# Reading a nanobody interface on a Rieske domain protein

The surface this nanobody covered was a patch of short strands and neighboring loops on a Rieske domain-containing protein from Burkholderiales. It mixed exposed leucine and isoleucine side chains with histidines and other polar or charged groups.

Target sequence: MSWKKVCSLNELEQNQIMEFDVDGTPVAVVRGDNQTVVIPPMCPHLEEPLCQGICDGQTLTCHKHLWQWNLETGEPLGLAQKPLKRYDSKVEGELLFALIDHEILYDYE

Starting nanobody (VHH): QVQLVESGGGLVQAGGSLRLSCAASGSIENAKGMGWYRQAPGKQRELVAAILPGGQTIYADSVKGRFTLSRDNAKNTVYLQMNSLKPEDTAVYYCNVQREGEYWGQGTQVTVSS

Computed backbone of the complex, before any changes:
């Protein structure tokens, strides 16, 4: 169990959904209104990249079937029937870190 | 089955306006989602705007304040009013309606000249 550097906060724009590779583990990073979250890059519903979706500051919306989640809690909203999984994360100075033991994957079957 | 037919695309100068229409062959009143996507050459398709159950609308940050999504349930039609158009808005625009399945139109070209 170790904290790994994901990116500098200066690389992030508000509501932008960006992909990073952290020691071979692909992740997405979303800077919302109240916090920056680190998540698996694919939608919980289908293997579709969340970076093609929309964040409005509090809600993340997947582009494919418009499933939504509370960004901070991962709680499903609207049509979503599965929670958004997240890596634990923290900010130290201007750097974002995530606690990555193994890649978080969804079961699509 | 639902068929979707887009119209209203074309060539327009920067700063101009276009209104896209998407006529559905069946009712859209109880759709799980409906809206517009776009794809520029060499880029991935992106969500532009959508209407969710309960009437909430969402917009990509790049179009917020310039585009307005609406619907007319009696005509089974979804509209996208596009104002203050920029060359970056040039793309094929696709209508999407989600009901018992996912339905897509064939797309309509929007070209914004500088």
């Amino acid at each position: 169990m170790s904290w790994k550097k994901v990116c500098s906060l200066n690389e992030l724009e508000q509501n932008q959904i960006m992909e990073f590779d952290v020691d071979g583990t692909p992740v997405a990073v979303v800077r919302g209104d109240n916090q920056t979250v680190v998540i698996p890059p694919m939608c919980p519903h289908l293997e579709e990249p969340l970076c093609q979706g929309i964040c409005d500051g509090q809600t993340l919306t997947c582009h494919k079937h418009l499933w939504q989640w509370n960004l901070e809690t991962g709680e499903p909203l609207g049509l979503a029937q599965k929670p958004l999984k997240r890596y634990d994360s923290k900010v130290e100075g201007e750097l974002l870190f995530a606690l990555i033991d193994h890649e978080i994957l969804y079961d699509y079957e | 089955q639902v068929q979707l037919v887009e119209s209203g695309g074309g060539l327009v100068q920067a700063g101009g306006s276009l209104r896209l229409s998407c006529a559905a062959s069946g009712s859209i009143e109880n759709a799980k989602g409906m809206g517009w996507y776009r794809q520029a050459p060499g880029k991935q398709r992106e969500l532009v705007a959508a209407i969710l159950p309960g009437g909430q609308t969402i917009y990509a940050d790049s179009v917020k304040g310039r585009f307005t999504l609406s619907r007319d349930n009696a005509k089974n039609t979804v509209y996208l009013q596009m104002n203050s158009l920029k060359p970056e808005d040039t793309a094929v625009y696709y209508c999407n309606v989600q009901r018992e399945g996912e339905y897509w139109g064939q797309g309509t070209q929007v070209t914004v000249s500088s």

Residues are numbered sequentially along each chain, with no antibody numbering scheme. All structures, and all calls on whether binding rose, fell or held steady, were computed rather than measured.

In the starting model, the binder's framework Leu47 and CDR2 residues Ala50 and Leu52 gathered around target Leu66. Binder Lys32 lay against target Leu79, binder Ile58 against target Thr61, and binder Tyr37 hydrogen-bonded to the backbone of target His63. In CDR3, Gln98 and Glu102 engaged target Lys64. Each trial was compared with the incumbent, the best design up to that point.

## Trial 1: L52H+P53E

As a variant of the starting design, L52H+P53E was a weaker predicted binder. In CDR2, Leu52 had packed against target Leu66, while Pro53 only grazed target Leu79. The variant could not be placed reliably, so its contacts were unknown. Polar groups beside two leucines may have been a poor match, and losing proline may have loosened the loop. Neither mutation was kept.

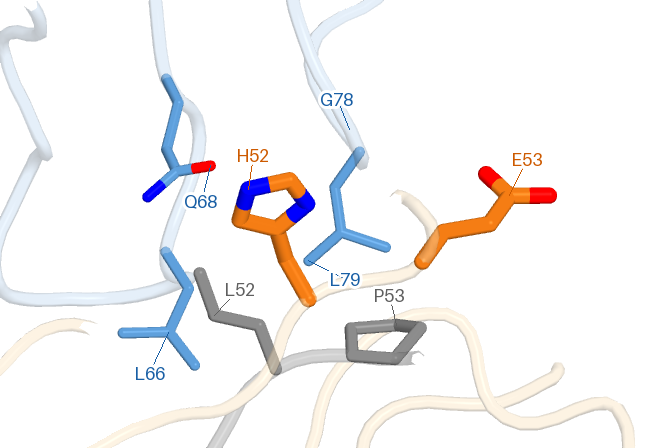
L52H+P53E near target Leu66, Gln68, Gly78 and Leu79, with old side chains in gray, new ones in orange and target residues in blue. Dashes in these pictures mark polar contacts in a single prediction; the text counts only contacts that most of the models share.

## Trial 2: G33Y+Y59P

Modeling G33Y+Y59P pointed to impaired binding. Binder Gly33 in CDR1 had made only marginal contact with target Leu66, as had binder Tyr59 in CDR2 with target Ile54. No trustworthy pose emerged. Tyrosine needs far more room than glycine, and proline removes a backbone hydrogen-bond donor, so either could have caused trouble. The starting design stayed.

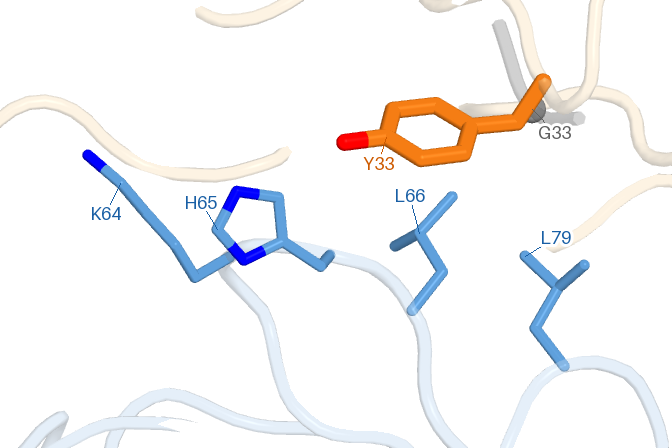
G33Y beside target Lys64, His65, Leu66 and Leu79.

## Trial 3: L52F

L52F improved predicted binding. The binder's leucine had packed against target Leu66, and phenylalanine kept that contact while reaching target Gln68. The broader ring probably covered this strand more fully. Elsewhere, binder Ile58 gained contact with target Ile54, and binder Gln44 stopped packing against target Gln52. L52F became the incumbent.

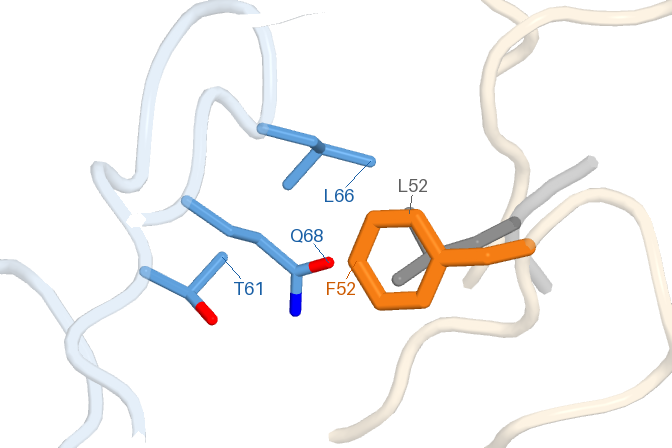
L52F with target Thr61, Leu66 and Gln68.

## Trial 4: F52Y

The interface after F52Y was plausibly as stable as before. Tyrosine preserved the packing on target Leu66 and Gln68 and added a hydrogen bond to the Leu66 backbone. A hydroxyl gives up bonds to water when it enters an interface, which may explain why the new bond brought no clear predicted gain. Phe52 was retained.

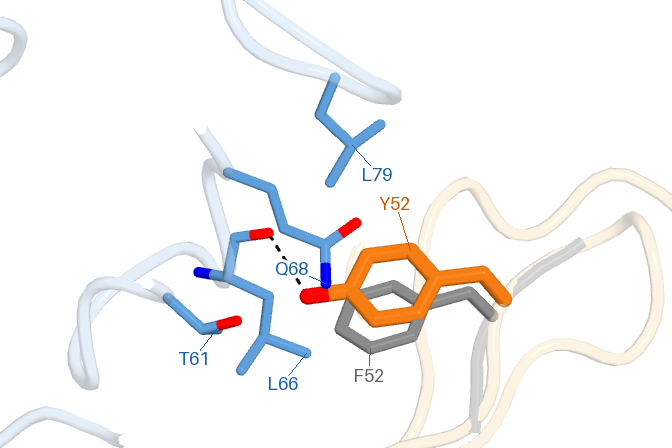
F52Y with target Thr61, Leu66, Gln68 and Leu79.

## Trial 5: K32Y+Q56R

The K32Y+Q56R variant was likely to bind much more avidly than the incumbent. Binder residue 32 packed against target Leu79 both before and after, but an aromatic ring plausibly suited that leucine better than a flexible, charged lysine.

In CDR2, Gln56 had brushed target Asp56 and Gln68, and the new arginine only brushed Asp56. The opposite charges may have helped, although this model showed no salt bridge. The contacts did not explain the size of the gain or reveal which mutation supplied it. Both were carried forward.

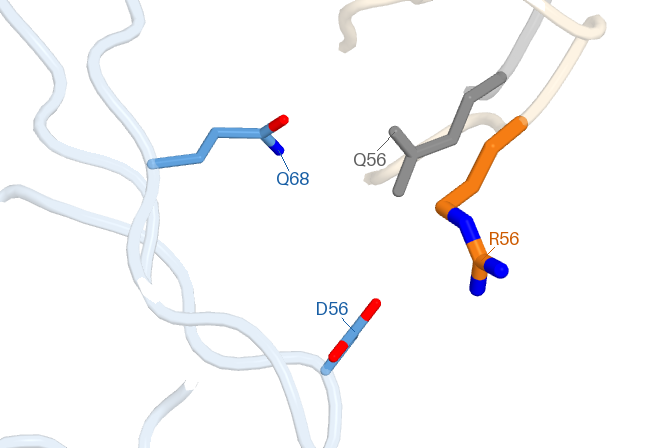
Q56R near target Asp56 and Gln68.

## Trial 6: I58V

When I58V was modeled, the stability of the complex was essentially unaffected. Binder Ile58 had packed against target Ile54 and Thr61, whereas the shorter valine kept only Ile54. Binder Gln98 also lost its packing on target Leu79. A smaller branched hydrophobe apparently sufficed here, but with no clear advantage, Ile58 stayed.

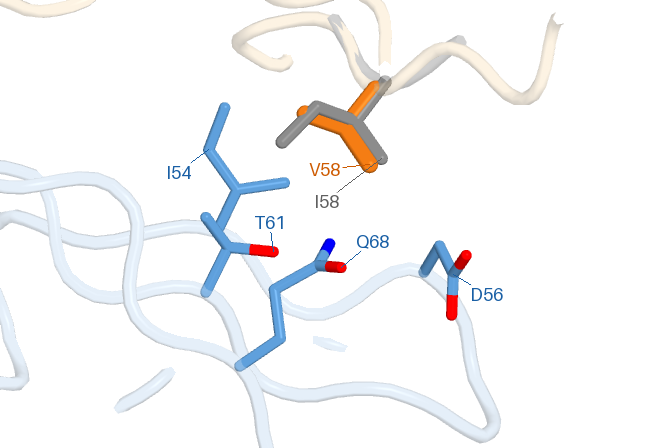
I58V among target Ile54, Asp56, Thr61 and Gln68.

## Trial 7: I58F+Q98R

Relative to the incumbent, I58F+Q98R was a far weaker predicted binder. Binder Ile58 had rested on target Ile54 and Thr61, and Gln98 in CDR3 on target His65, Leu66 and Leu79. The variant had no dependable pose. Phenylalanine may have been too bulky for its site, or arginine may have brought unwelcome charge near the target's leucines and Lys64. The pair was dropped.

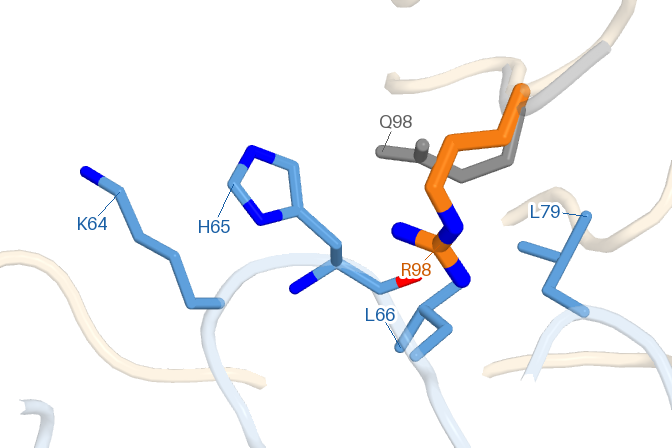
Q98R laid onto the earlier design's pose, near target Lys64, His65, Leu66 and Leu79.

## Trial 8: Y32L+M34I

For Y32L+M34I, the calculation indicated improved binding. In CDR1, Leu32 took over the tyrosine's packing on target Leu79, while Ile34, like the methionine before it, scarcely reached target Leu66. Binder Glu102 lost a hydrogen bond to target His65.

These contacts offered no clear reason for the gain. Leucine may have fitted its partner more snugly, or isoleucine may have steadied the loop from within. Both mutations joined the incumbent.

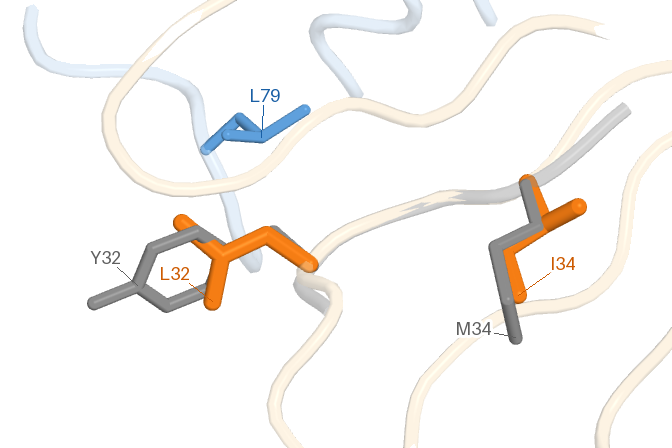
Y32L+M34I with target Leu79.

## Trial 9: A50E+F52N

A50E+F52N sharply weakened predicted binding. Binder Ala50 and Phe52 had both packed against target Leu66, with the ring also covering target Gln68. The model could not settle on a pose for the variant. Placing a carboxylate and a small amide here probably spoiled the nonpolar cover over Leu66, though their separate effects were unknown. Neither was adopted.

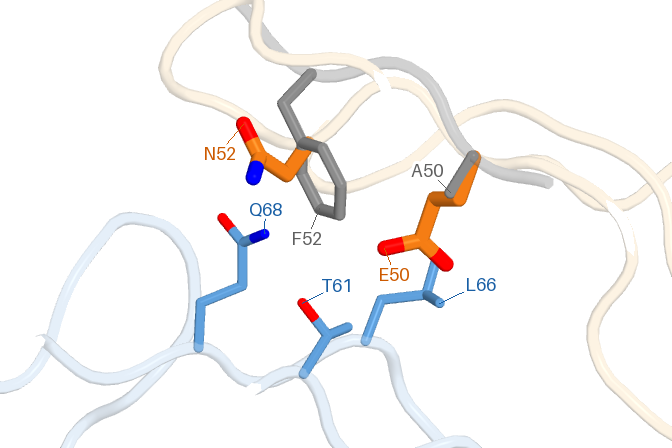
A50E+F52N laid onto the earlier design's pose, beside target Thr61, Leu66 and Gln68.

## Trial 10: L32V+F52Y

After L32V+F52Y, the interface was plausibly far less stable. Binder Val32 still touched target Leu79, and Tyr52 again added a backbone hydrogen bond to target Leu66 while keeping the ring's packing. Binder Ala60 gained contact with target Ile54, but binder Gln98 lost its packing on Leu79.

Since F52Y alone had been neutral, suspicion fell on valine, which is shorter than leucine and branches closer to the backbone. That earlier test used a different background, however, so the attribution remained tentative. The incumbent stood.

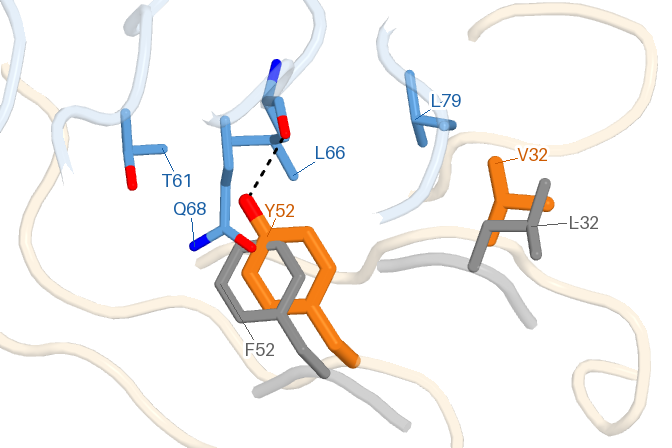
L32V+F52Y with target Thr61, Leu66, Gln68 and Leu79.

## Trial 11: G35M+Y59I

The G35M+Y59I variant was expected to bind much less avidly than the incumbent. Binder Gly35 had been just within reach of target Leu66, and binder Tyr59 just within reach of target Ile54. No credible placement was found. Methionine may have filled space the target needed, or the tyrosine may have supported the binder's own fold. Both mutations were discarded.

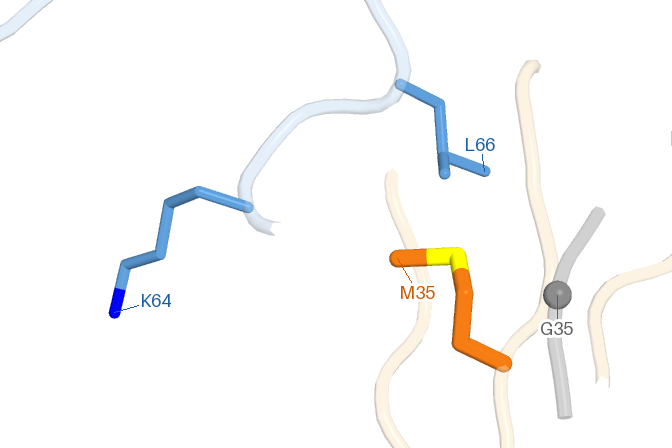
G35M near target Lys64 and Leu66.

## Trial 12: G33Y+R56Q

With G33Y+R56Q modeled, the complex was strongly destabilized. In the current incumbent, binder Arg56 formed a salt bridge with target Asp56 and a hydrogen bond to target Gln68, while binder Gly33 skimmed target Leu66. The variant's pose was too uncertain to read. Neutral glutamine could not replace the salt bridge, and tyrosine may have crowded Leu66, so there were two possible causes. The incumbent was unchanged.

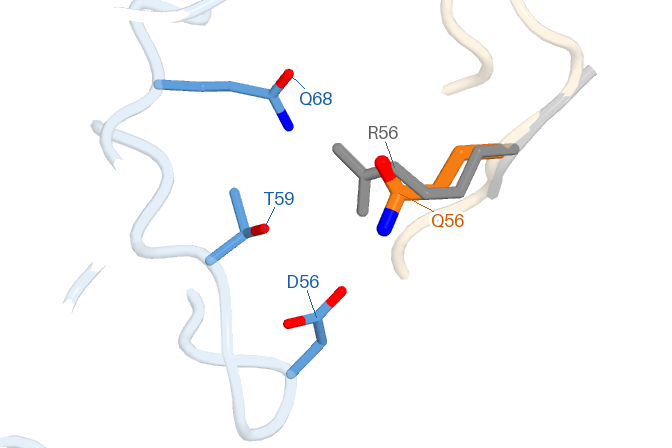
R56Q laid onto the earlier design's pose, with target Asp56, Thr59 and Gln68.

## Trial 13: I58D

As a variant of the incumbent, I58D was predicted to be a much weaker binder. Binder Ile58 had packed against target Ile54, Asp56 and Thr61, and the aspartate variant yielded no reliable complex. The mutation likely removed hydrophobic packing while putting a negative charge beside the target's own aspartate. That reading also fitted the earlier tolerance of valine. Ile58 remained.

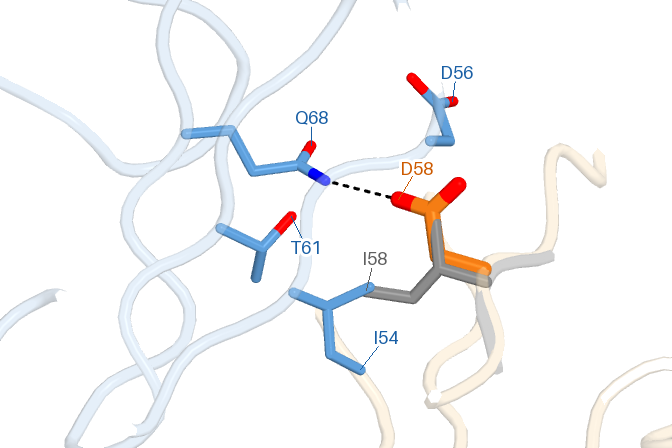
I58D among target Ile54, Asp56, Thr61 and Gln68.

## Trial 14: G33T

The prediction for G33T was severely impaired binding. Binder Thr33 packed against target Leu66, which glycine had hardly touched. However, binder Ala50 lost its packing on Leu66, and binder Gln98 lost its packing on both Leu66 and target Leu79.

The added side chain seemed to act as a wedge, making its own contact at its neighbors' expense. This single mutation supported the idea that position 33 had little room, consistent with both G33Y variants. Glycine was kept.

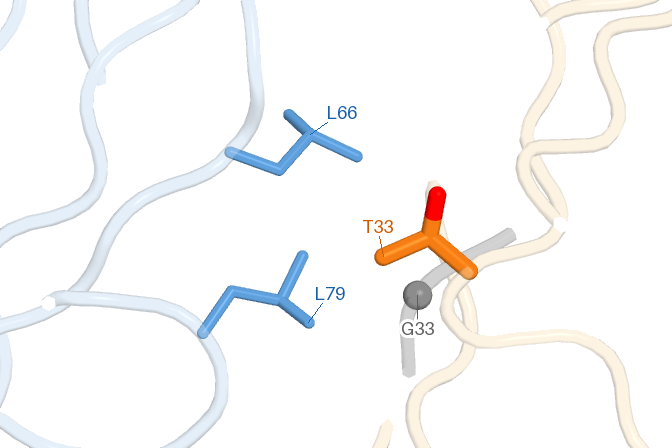
G33T beside target Leu66 and Leu79.

## Trial 15: L32F+N96F

L32F+N96F greatly weakened binding in the model. Binder Phe32 maintained the packing on target Leu79. In CDR3, Phe96 packed against target Leu66, which asparagine had only grazed. Binder Glu102 gained packing and a hydrogen bond with target His65, but binder Gln98 lost its packing on His65 and Leu66. Extra bulk may again have displaced a useful neighbor, though this pair alone could not show which ring was responsible. It was not carried forward.

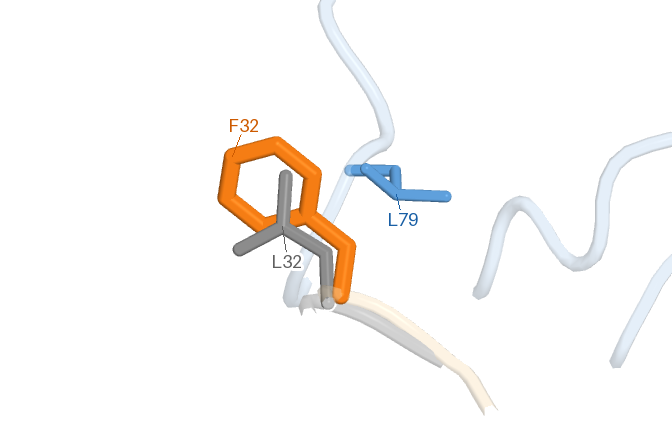
L32F next to target Leu79.

## Trial 16: L32F+R56K

The interface with L32F+R56K was plausibly about as stable as the incumbent's. Binder Phe32 packed on target Leu79, as leucine had. Binder Lys56 preserved the salt bridge to target Asp56 and hydrogen-bonded to target Thr59 in place of Gln68.

Unless the two effects canceled, both substitutions were tolerated, which made N96F the likelier cause of the preceding loss. With no clear gain, the incumbent stayed.

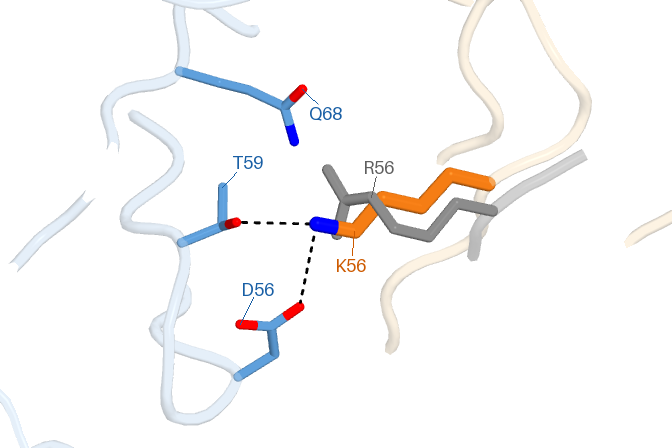
R56K with target Asp56, Thr59 and Gln68.

## The resulting design

The best design overall came from trial 8 and carried K32L+M34I+L52F+Q56R relative to the start. Its predicted binding was far better than the starting design's, although confidence in the modeled interface was only moderate.

Final sequence: QVQLVESGGGLVQAGGSLRLSCAASGSIENALGIGWYRQAPGKQRELVAAIFPGGRTIYADSVKGRFTLSRDNAKNTVYLQMNSLKPEDTAVYYCNVQREGEYWGQGTQVTVSS

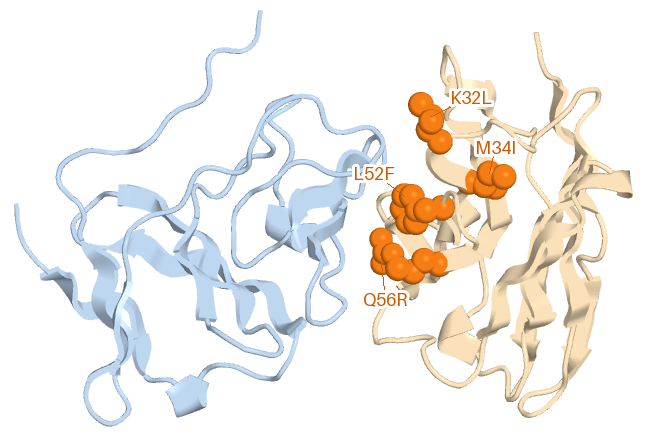
The whole final complex, with the target in pale blue, the binder in pale orange and side chains that differ from the start as orange spheres.

## What this target wants from a binder

The predictions favored a close, largely nonpolar fit around target Leu66, supplied by binder Leu47, Ala50 and an aromatic residue at 52 that also reached target Gln68. Phenylalanine and tyrosine performed alike when compared directly. Binder Gln98 lay across target His65, Leu66 and Leu79, and binder Tyr37 held the His63 backbone, although Tyr37 and Leu47 were never varied.

Around that center, the models favored a sizable hydrophobe at binder position 32 against target Leu79, with leucine in the best design and phenylalanine apparently tolerated. Position 58 suited isoleucine or valine against target Ile54. Arginine or lysine at binder position 56 paired with target Asp56. Ile34 arrived together with Leu32, so its own contribution remained unresolved.

The clearest things to avoid, each shown by a single mutation, were aspartate at binder position 58 and threonine in place of Gly33. Paired mutations also cautioned against glutamate at 50, histidine or asparagine at 52, valine at 32, replacing Tyr59, and added bulk at 35, 58, 96 or 98. Near target Leu66, the predictions favored preserving the existing packing over filling every apparent gap.